# A nanobody against a HicB-like antitoxin

A tryptophan sits in a helix of the target, flanked by leucines, with charged side chains farther along in both directions. The target is a HicB-like antitoxin domain-containing protein from candidate-phyla bacteria, and the binder is a 118-residue nanobody. All structures and binding effects here come from computation, and none has been measured.

Target sequence: MKKTGTAHKIYNYIAIFDPAEEGGFNVSFPAFPGCVTFGKTFEEAKGKAREVLGLWLEELFARRERIPMRKSRPIIDEVEVTVRTR

Starting nanobody: QVQLVQSGGGLVQAGGSLRLSCAASVRGYTGYAMGWYRQAPGKQRELVADIGILGSTTYADSGKGRFTISRDNAKNTVYLQMNRLKPEDTAVYYCHAKLSGSGGGTAWGQGTQVTVSS

Modelled complex:
Amino acid sequence: MKKTGTAHKIYNYIAIFDPAEEGGFNVSFPAFPGCVTFGKTFEEAKGKAREVLGLWLEELFARRERIPMRKSRPIIDEVEVTVRTR
Amino acid sequence: QVQLVQSGGGLVQAGGSLRLSCAASVRGYTGYAMGWYRQAPGKQRELVADIGILGSTTYADSGKGRFTISRDNAKNTVYLQMNRLKPEDTAVYYCHAKLSGSGGGTAWGQGTQVTVSS
Repeated sequence: MKKTGTAHKIYNYIAIFDPAEEGGFNVSFPAFPGCVTFGKTFEEAKGKAREVLGLWLEELFARRERIPMRKSRPIIDEVEVTVRTR
Repeated sequence: QVQLVQSGGGLVQAGGSLRLSCAASVRGYTGYAMGWYRQAPGKQRELVADIGILGSTTYADSGKGRFTISRDNAKNTVYLQMNRLKPEDTAVYYCHAKLSGSGGGTAWGQGTQVTVSS
């Protein structure tokens, strides 16, 4: 996460901030099922997201597991359909 | 302040099974290490099982092969499935977690009595 010493890299992954019924945001990362957190505000949720993702990546590196890497960013868009209901 | 709330436990005959559960009281803290300790009368608290954020596990020899630790990150909950219980497993079981985030740190559950009768 923060750059120190020699072999540090910056990683970027999509996070989903899903408004919760009780307020705040549920955070998840599509690339990492199970890497989740929560923040009472969007700003807090962003901070928590960085923390949990950092911990997740550090553990993956510690276990020498593959890290999902993409050459390009995924495209997220809406798909509209009209459905006959009667 | 984060507390861990335990459930499960109780009295069971030798050879039986129990499942312990433990969940964080508030949201927004990640248990980057979670686990279970136990303390029998007159003994020191000892590790039973530990699980990392990716699900890697460590088991004490006393429960290896009989106990299974697991976690549900969305619920911030850790579970201990105990099979083929022995009277020697009788103890108070405490969940523990090292939590990330501002105001995090180490948290302990309130303790759950497990009693295994022969």

Residues are numbered sequentially along each chain, without an antibody numbering scheme.

## CDR1 and its neighboring loops

The first candidate puts glycine in place of the binder's Tyr32, in CDR1, and is predicted to hurt binding. Neither form can be placed reliably on the target, so contacts offer no explanation. The starting sequence remains the running best.

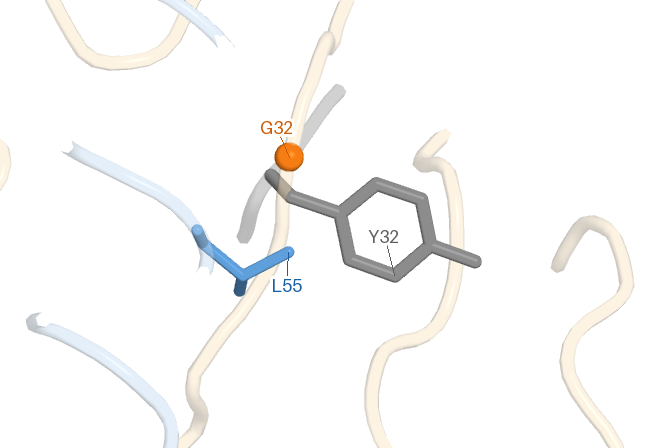
Glycine in place of Tyr32 near target Leu55, with the old side chain gray, the new one orange and target residues blue, as in all the close-ups. Dashes in these pictures mark polar contacts in a single prediction; only those that persist from model to model count as bonds in the text.

Lysine in place of the binder's Gly52, in CDR2, leaves predicted affinity about unchanged. The binding position is uncertain with either residue, and the lysine is not kept.

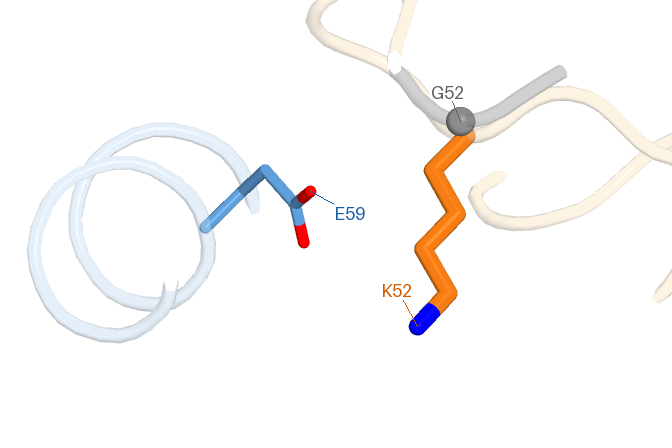
Lysine in place of Gly52, with target Glu59.

With aspartate in place of Tyr29 in CDR1, affinity is estimated to be higher than that of the running best. The nanobody now takes up a defined position, with Asp29 forming a salt bridge to the target's Lys48. Pairing opposite charges plausibly anchors the loop, and this candidate becomes the running best.

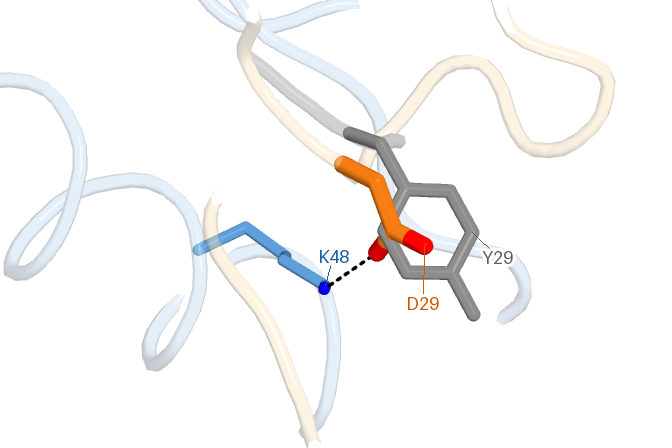
Aspartate in place of Tyr29, with target Lys48.

Lysine in place of Ser100, in CDR3, performs worse than the running best in the model. The serine only grazes the target's Glu51 and Leu55, and with lysine the placement becomes uncertain. Although a nearby glutamate might seem to invite a positive charge, the long side chain may not fit. Serine stays.

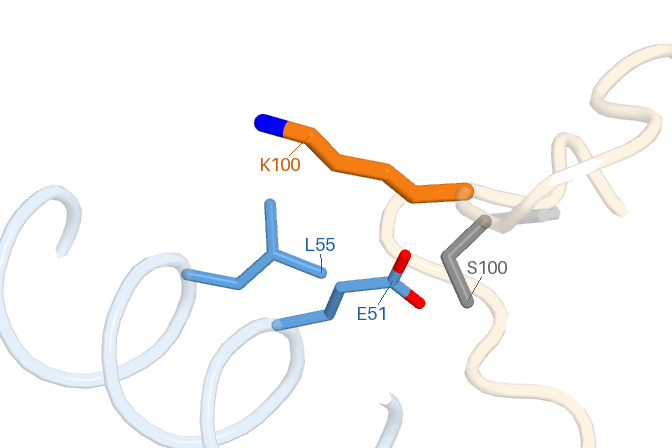
Lysine in place of Ser100, with target Glu51 and Leu55.

Where histidine goes in place of the binder's Tyr32, predicted affinity slips. The tyrosine rests against the target's Leu55, whereas the histidine candidate has no dependable docking position. A smaller, more polar ring probably covers leucine less well, and tyrosine is retained.

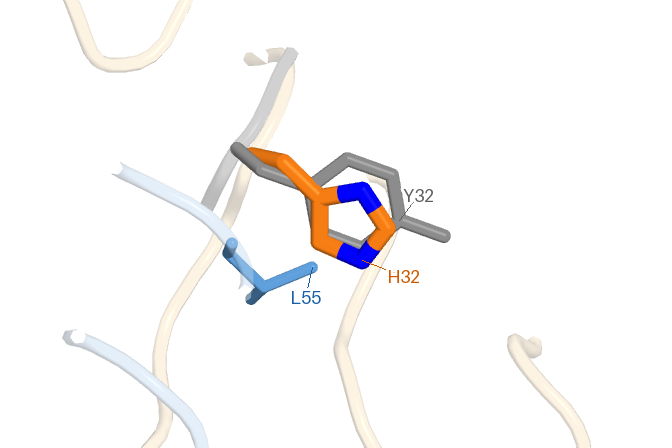
Histidine in place of Tyr32, with target Leu55.

## Along the target helix

Swapped into the running best, tyrosine in place of the binder's Ser56 boosts computed binding. This CDR2 serine hydrogen-bonds to the target's Arg63. Tyrosine instead lies against Arg63 and neighboring Glu65, and hydrogen-bonds to the glutamate. An aromatic face suits arginine's flat, charged end, which may account for the gain. Tyr56 is carried forward.

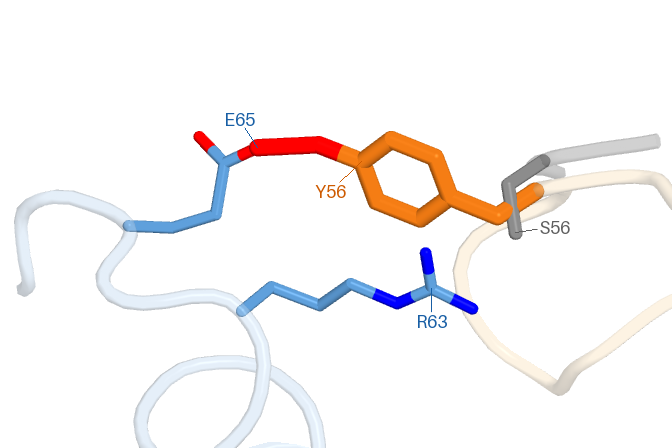
Tyrosine in place of Ser56, with target Arg63 and Glu65.

Serine in place of Gly101, in CDR3, is predicted to hurt binding badly. Glycine makes only glancing contact with the target's Glu51, yet with serine the model cannot settle on an arrangement. The loop may need glycine's backbone freedom or its lack of bulk, so Gly101 stays.

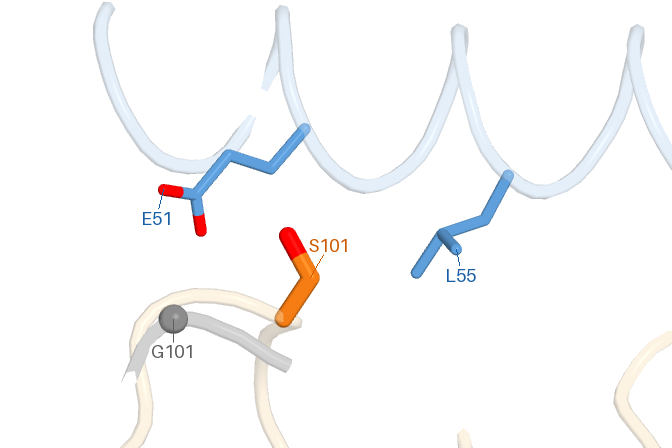
Serine in place of Gly101, with target Glu51 and Leu55.

Valine in place of Ile53, in CDR2, sharply lowers expected affinity. Isoleucine nestles against the target's Trp56 and Glu59, while the valine candidate has no reliable placement. Valine is just one carbon shorter, which suggests that reach toward the tryptophan matters. It is set aside.

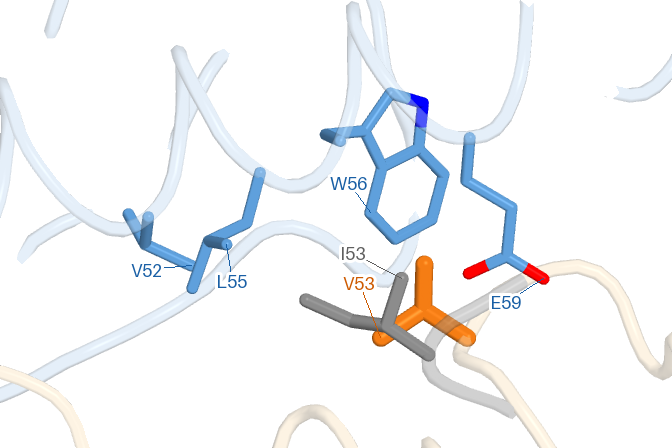
Valine in place of Ile53, with target Val52, Leu55, Trp56 and Glu59.

For histidine in place of Gly28, in CDR1, estimated affinity falls far below that of the running best. The glycine backbone hydrogen-bonds to the target's Lys48, and with histidine the docking becomes uncertain. A ring probably crowds this close approach, and glycine remains.

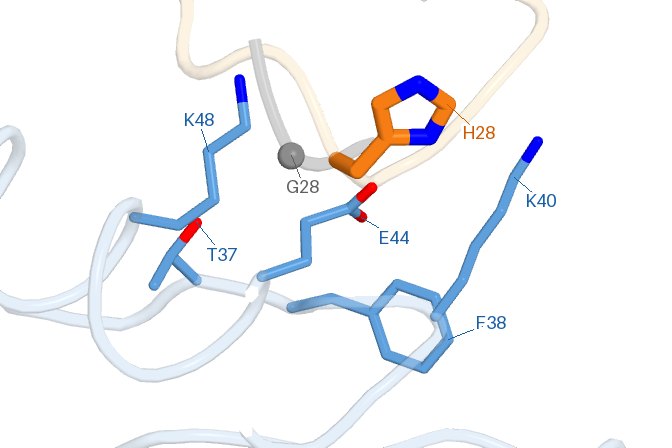
Histidine in place of Gly28, with target Thr37, Phe38, Lys40, Glu44 and Lys48.

Arginine in place of the binder's Tyr56 fares worse than the running best in the prediction. It forms a salt bridge with the target's Glu65 and still contacts Arg63, but now brings positive charge up to that arginine. Elsewhere, the binder's Ser100 gains packing with target Glu51, and Gly101 a backbone hydrogen bond to it. Repulsion and the lost ring apparently outweigh these additions, so tyrosine stays.

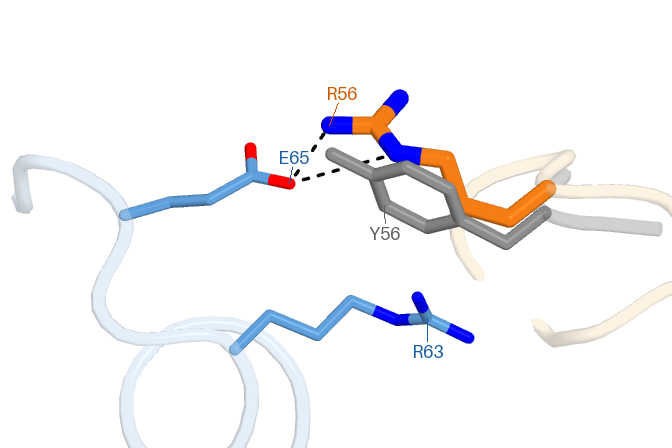
Arginine in place of Tyr56, with target Arg63 and Glu65.

With threonine in place of Leu54, in CDR2, predicted affinity climbs. Like leucine, threonine sits against the target's Trp56, Glu59 and Leu60, but it adds side-chain and backbone hydrogen bonds to Glu59. The binder's Ile53 backbone also bonds to Glu59, Ser100 gains packing with target Glu51, and the Gly101 backbone bonds to Glu51, although Tyr56 loses its bond to target Glu65. A methyl beside a hydroxyl seems well suited to this border between greasy and charged surface. This is the new running best.

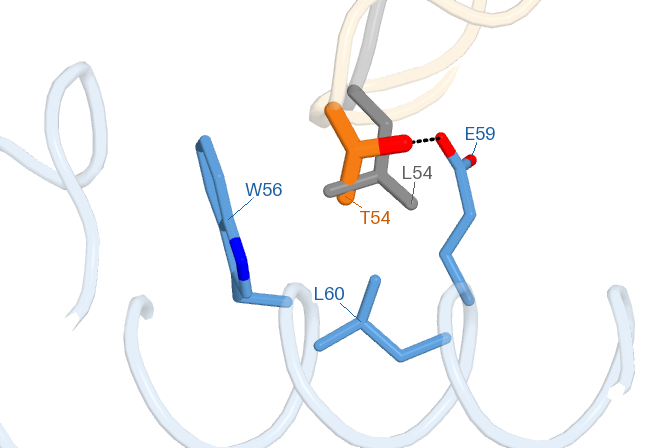
Threonine in place of Leu54, with target Trp56, Glu59 and Leu60.

## The edge and center of the site

Introduced into CDR1, valine in place of Arg27 impairs modelled binding. Arginine reaches beyond the helix to form a salt bridge with the target's Glu22, hydrogen-bond to Asn26 and lie against Phe38. Valine merely brushes target Lys48, and the binder's Gly28 loses its backbone bond to that lysine. Both length and charge appear useful, and arginine is kept.

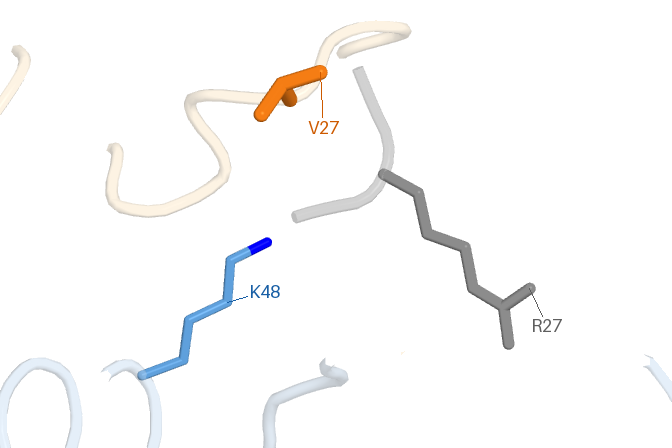
Valine in place of Arg27, with target Lys48 and the old binder laid onto the new pose.

Phenylalanine in place of the binder's Gly52 is predicted to hurt binding. The ring presses against the target's Glu59, which glycine hardly reaches. However, the binder's Thr30 loses its packing with target Val52, and Ile53 loses both its contact with Leu55 and its backbone bond to Glu59. The rigid ring may displace its neighbors in a way the flexible lysine need not, though lysine was tried in a design with no settled position. Glycine stays.

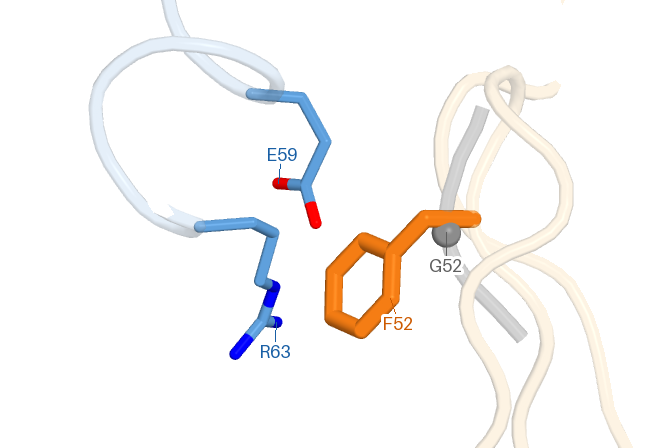
Phenylalanine in place of Gly52, with target Glu59 and Arg63.

Leucine in place of the binder's Ile53 raises predicted affinity. It keeps the packing with the target's Leu55 and Trp56 and the backbone bond to Glu59, while giving up packing with that glutamate. The binder's Gly101 also loses its bond to target Glu51. These contacts do not explain the gain, but leucine retains the reach valine lacks, and its branching may fit better. Leu53 joins the running best.

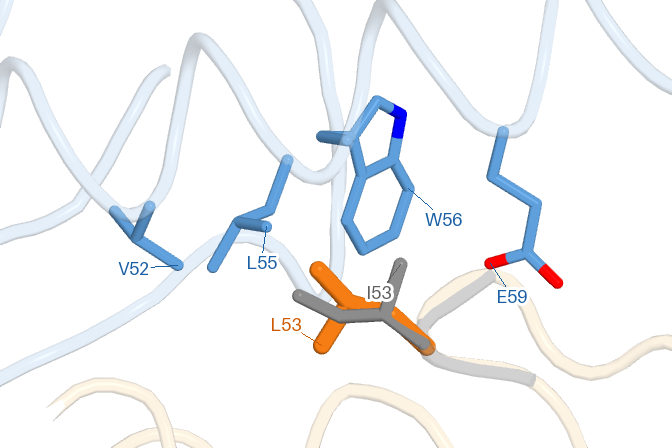
Leucine in place of Ile53, with target Val52, Leu55, Trp56 and Glu59.

Tried in this newer background, glycine in place of the binder's Tyr32 gives an estimated affinity below that of the running best. The contact with target Leu55 disappears, and glycine makes no lasting contact of its own. Also lost are the binder's Gly28 bond to Lys48, Thr30 packing with Val52 and Ser100 bond to Glu51. The tyrosine ring seems to brace the surrounding loops as well as cover the leucine, and it is retained.

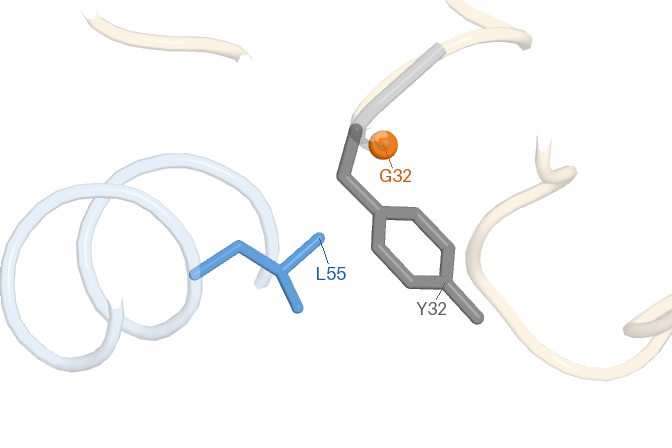
Glycine in place of Tyr32, with target Leu55.

Leucine in place of Ala33, in CDR1, performs on a par with the running best in the model. Neither residue engages the target consistently. The binder's Gly101 regains its backbone bond to target Glu51 without evident benefit, and alanine stays.

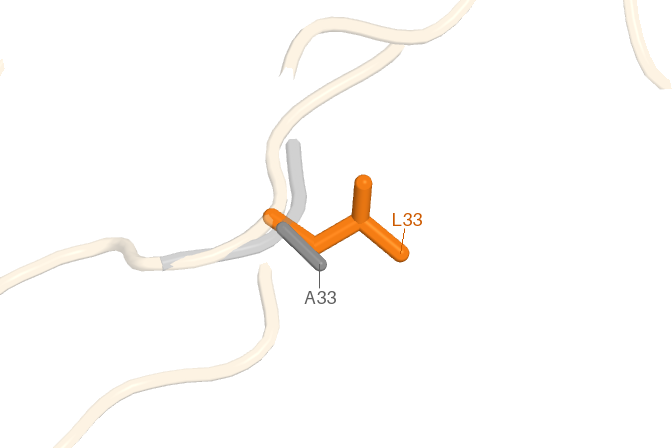
Leucine in place of Ala33, with no target residue close enough to be drawn.

## The whole interface

The best design overall carries Asp29, Leu53, Thr54 and Tyr56. It is predicted to bind far better than the starting nanobody, with moderate confidence in the interface.

Final nanobody: QVQLVQSGGGLVQAGGSLRLSCAASVRGDTGYAMGWYRQAPGKQRELVADIGLTGYTTYADSGKGRFTISRDNAKNTVYLQMNRLKPEDTAVYYCHAKLSGSGGGTAWGQGTQVTVSS

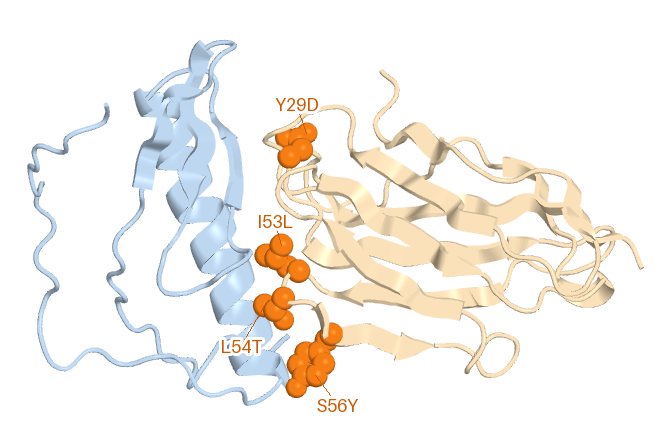
The final complex, with the target pale blue, the binder pale orange and side chains that differ from the start as orange spheres.

The predictions favor a binder that covers the hydrophobic middle of the target helix and pairs with the charges around it. In CDR1, that means a long, positive Arg27 for the target's Glu22, Asn26 and Phe38, and an acidic Asp29 for Lys48. The binder's Thr30 covers target Val52 and Leu55, and its large aromatic Tyr32 also covers Leu55.

In CDR2, the model prefers leucine at 53 against the target's Leu55 and Trp56, a small hydroxyl-bearing threonine at 54 for Glu59, and an uncharged aromatic at 56 against Arg63. The small, polar Ser100 of CDR3 engages target Glu51, and framework Asn73 bonds to the backbone of target Gly34.

On the binder, the predictions argue against replacing Gly28 or Gly101 with larger residues, placing a bulky ring at 52, shortening residues 27, 32 or 53, and introducing long, positive side chains at 56 or 100.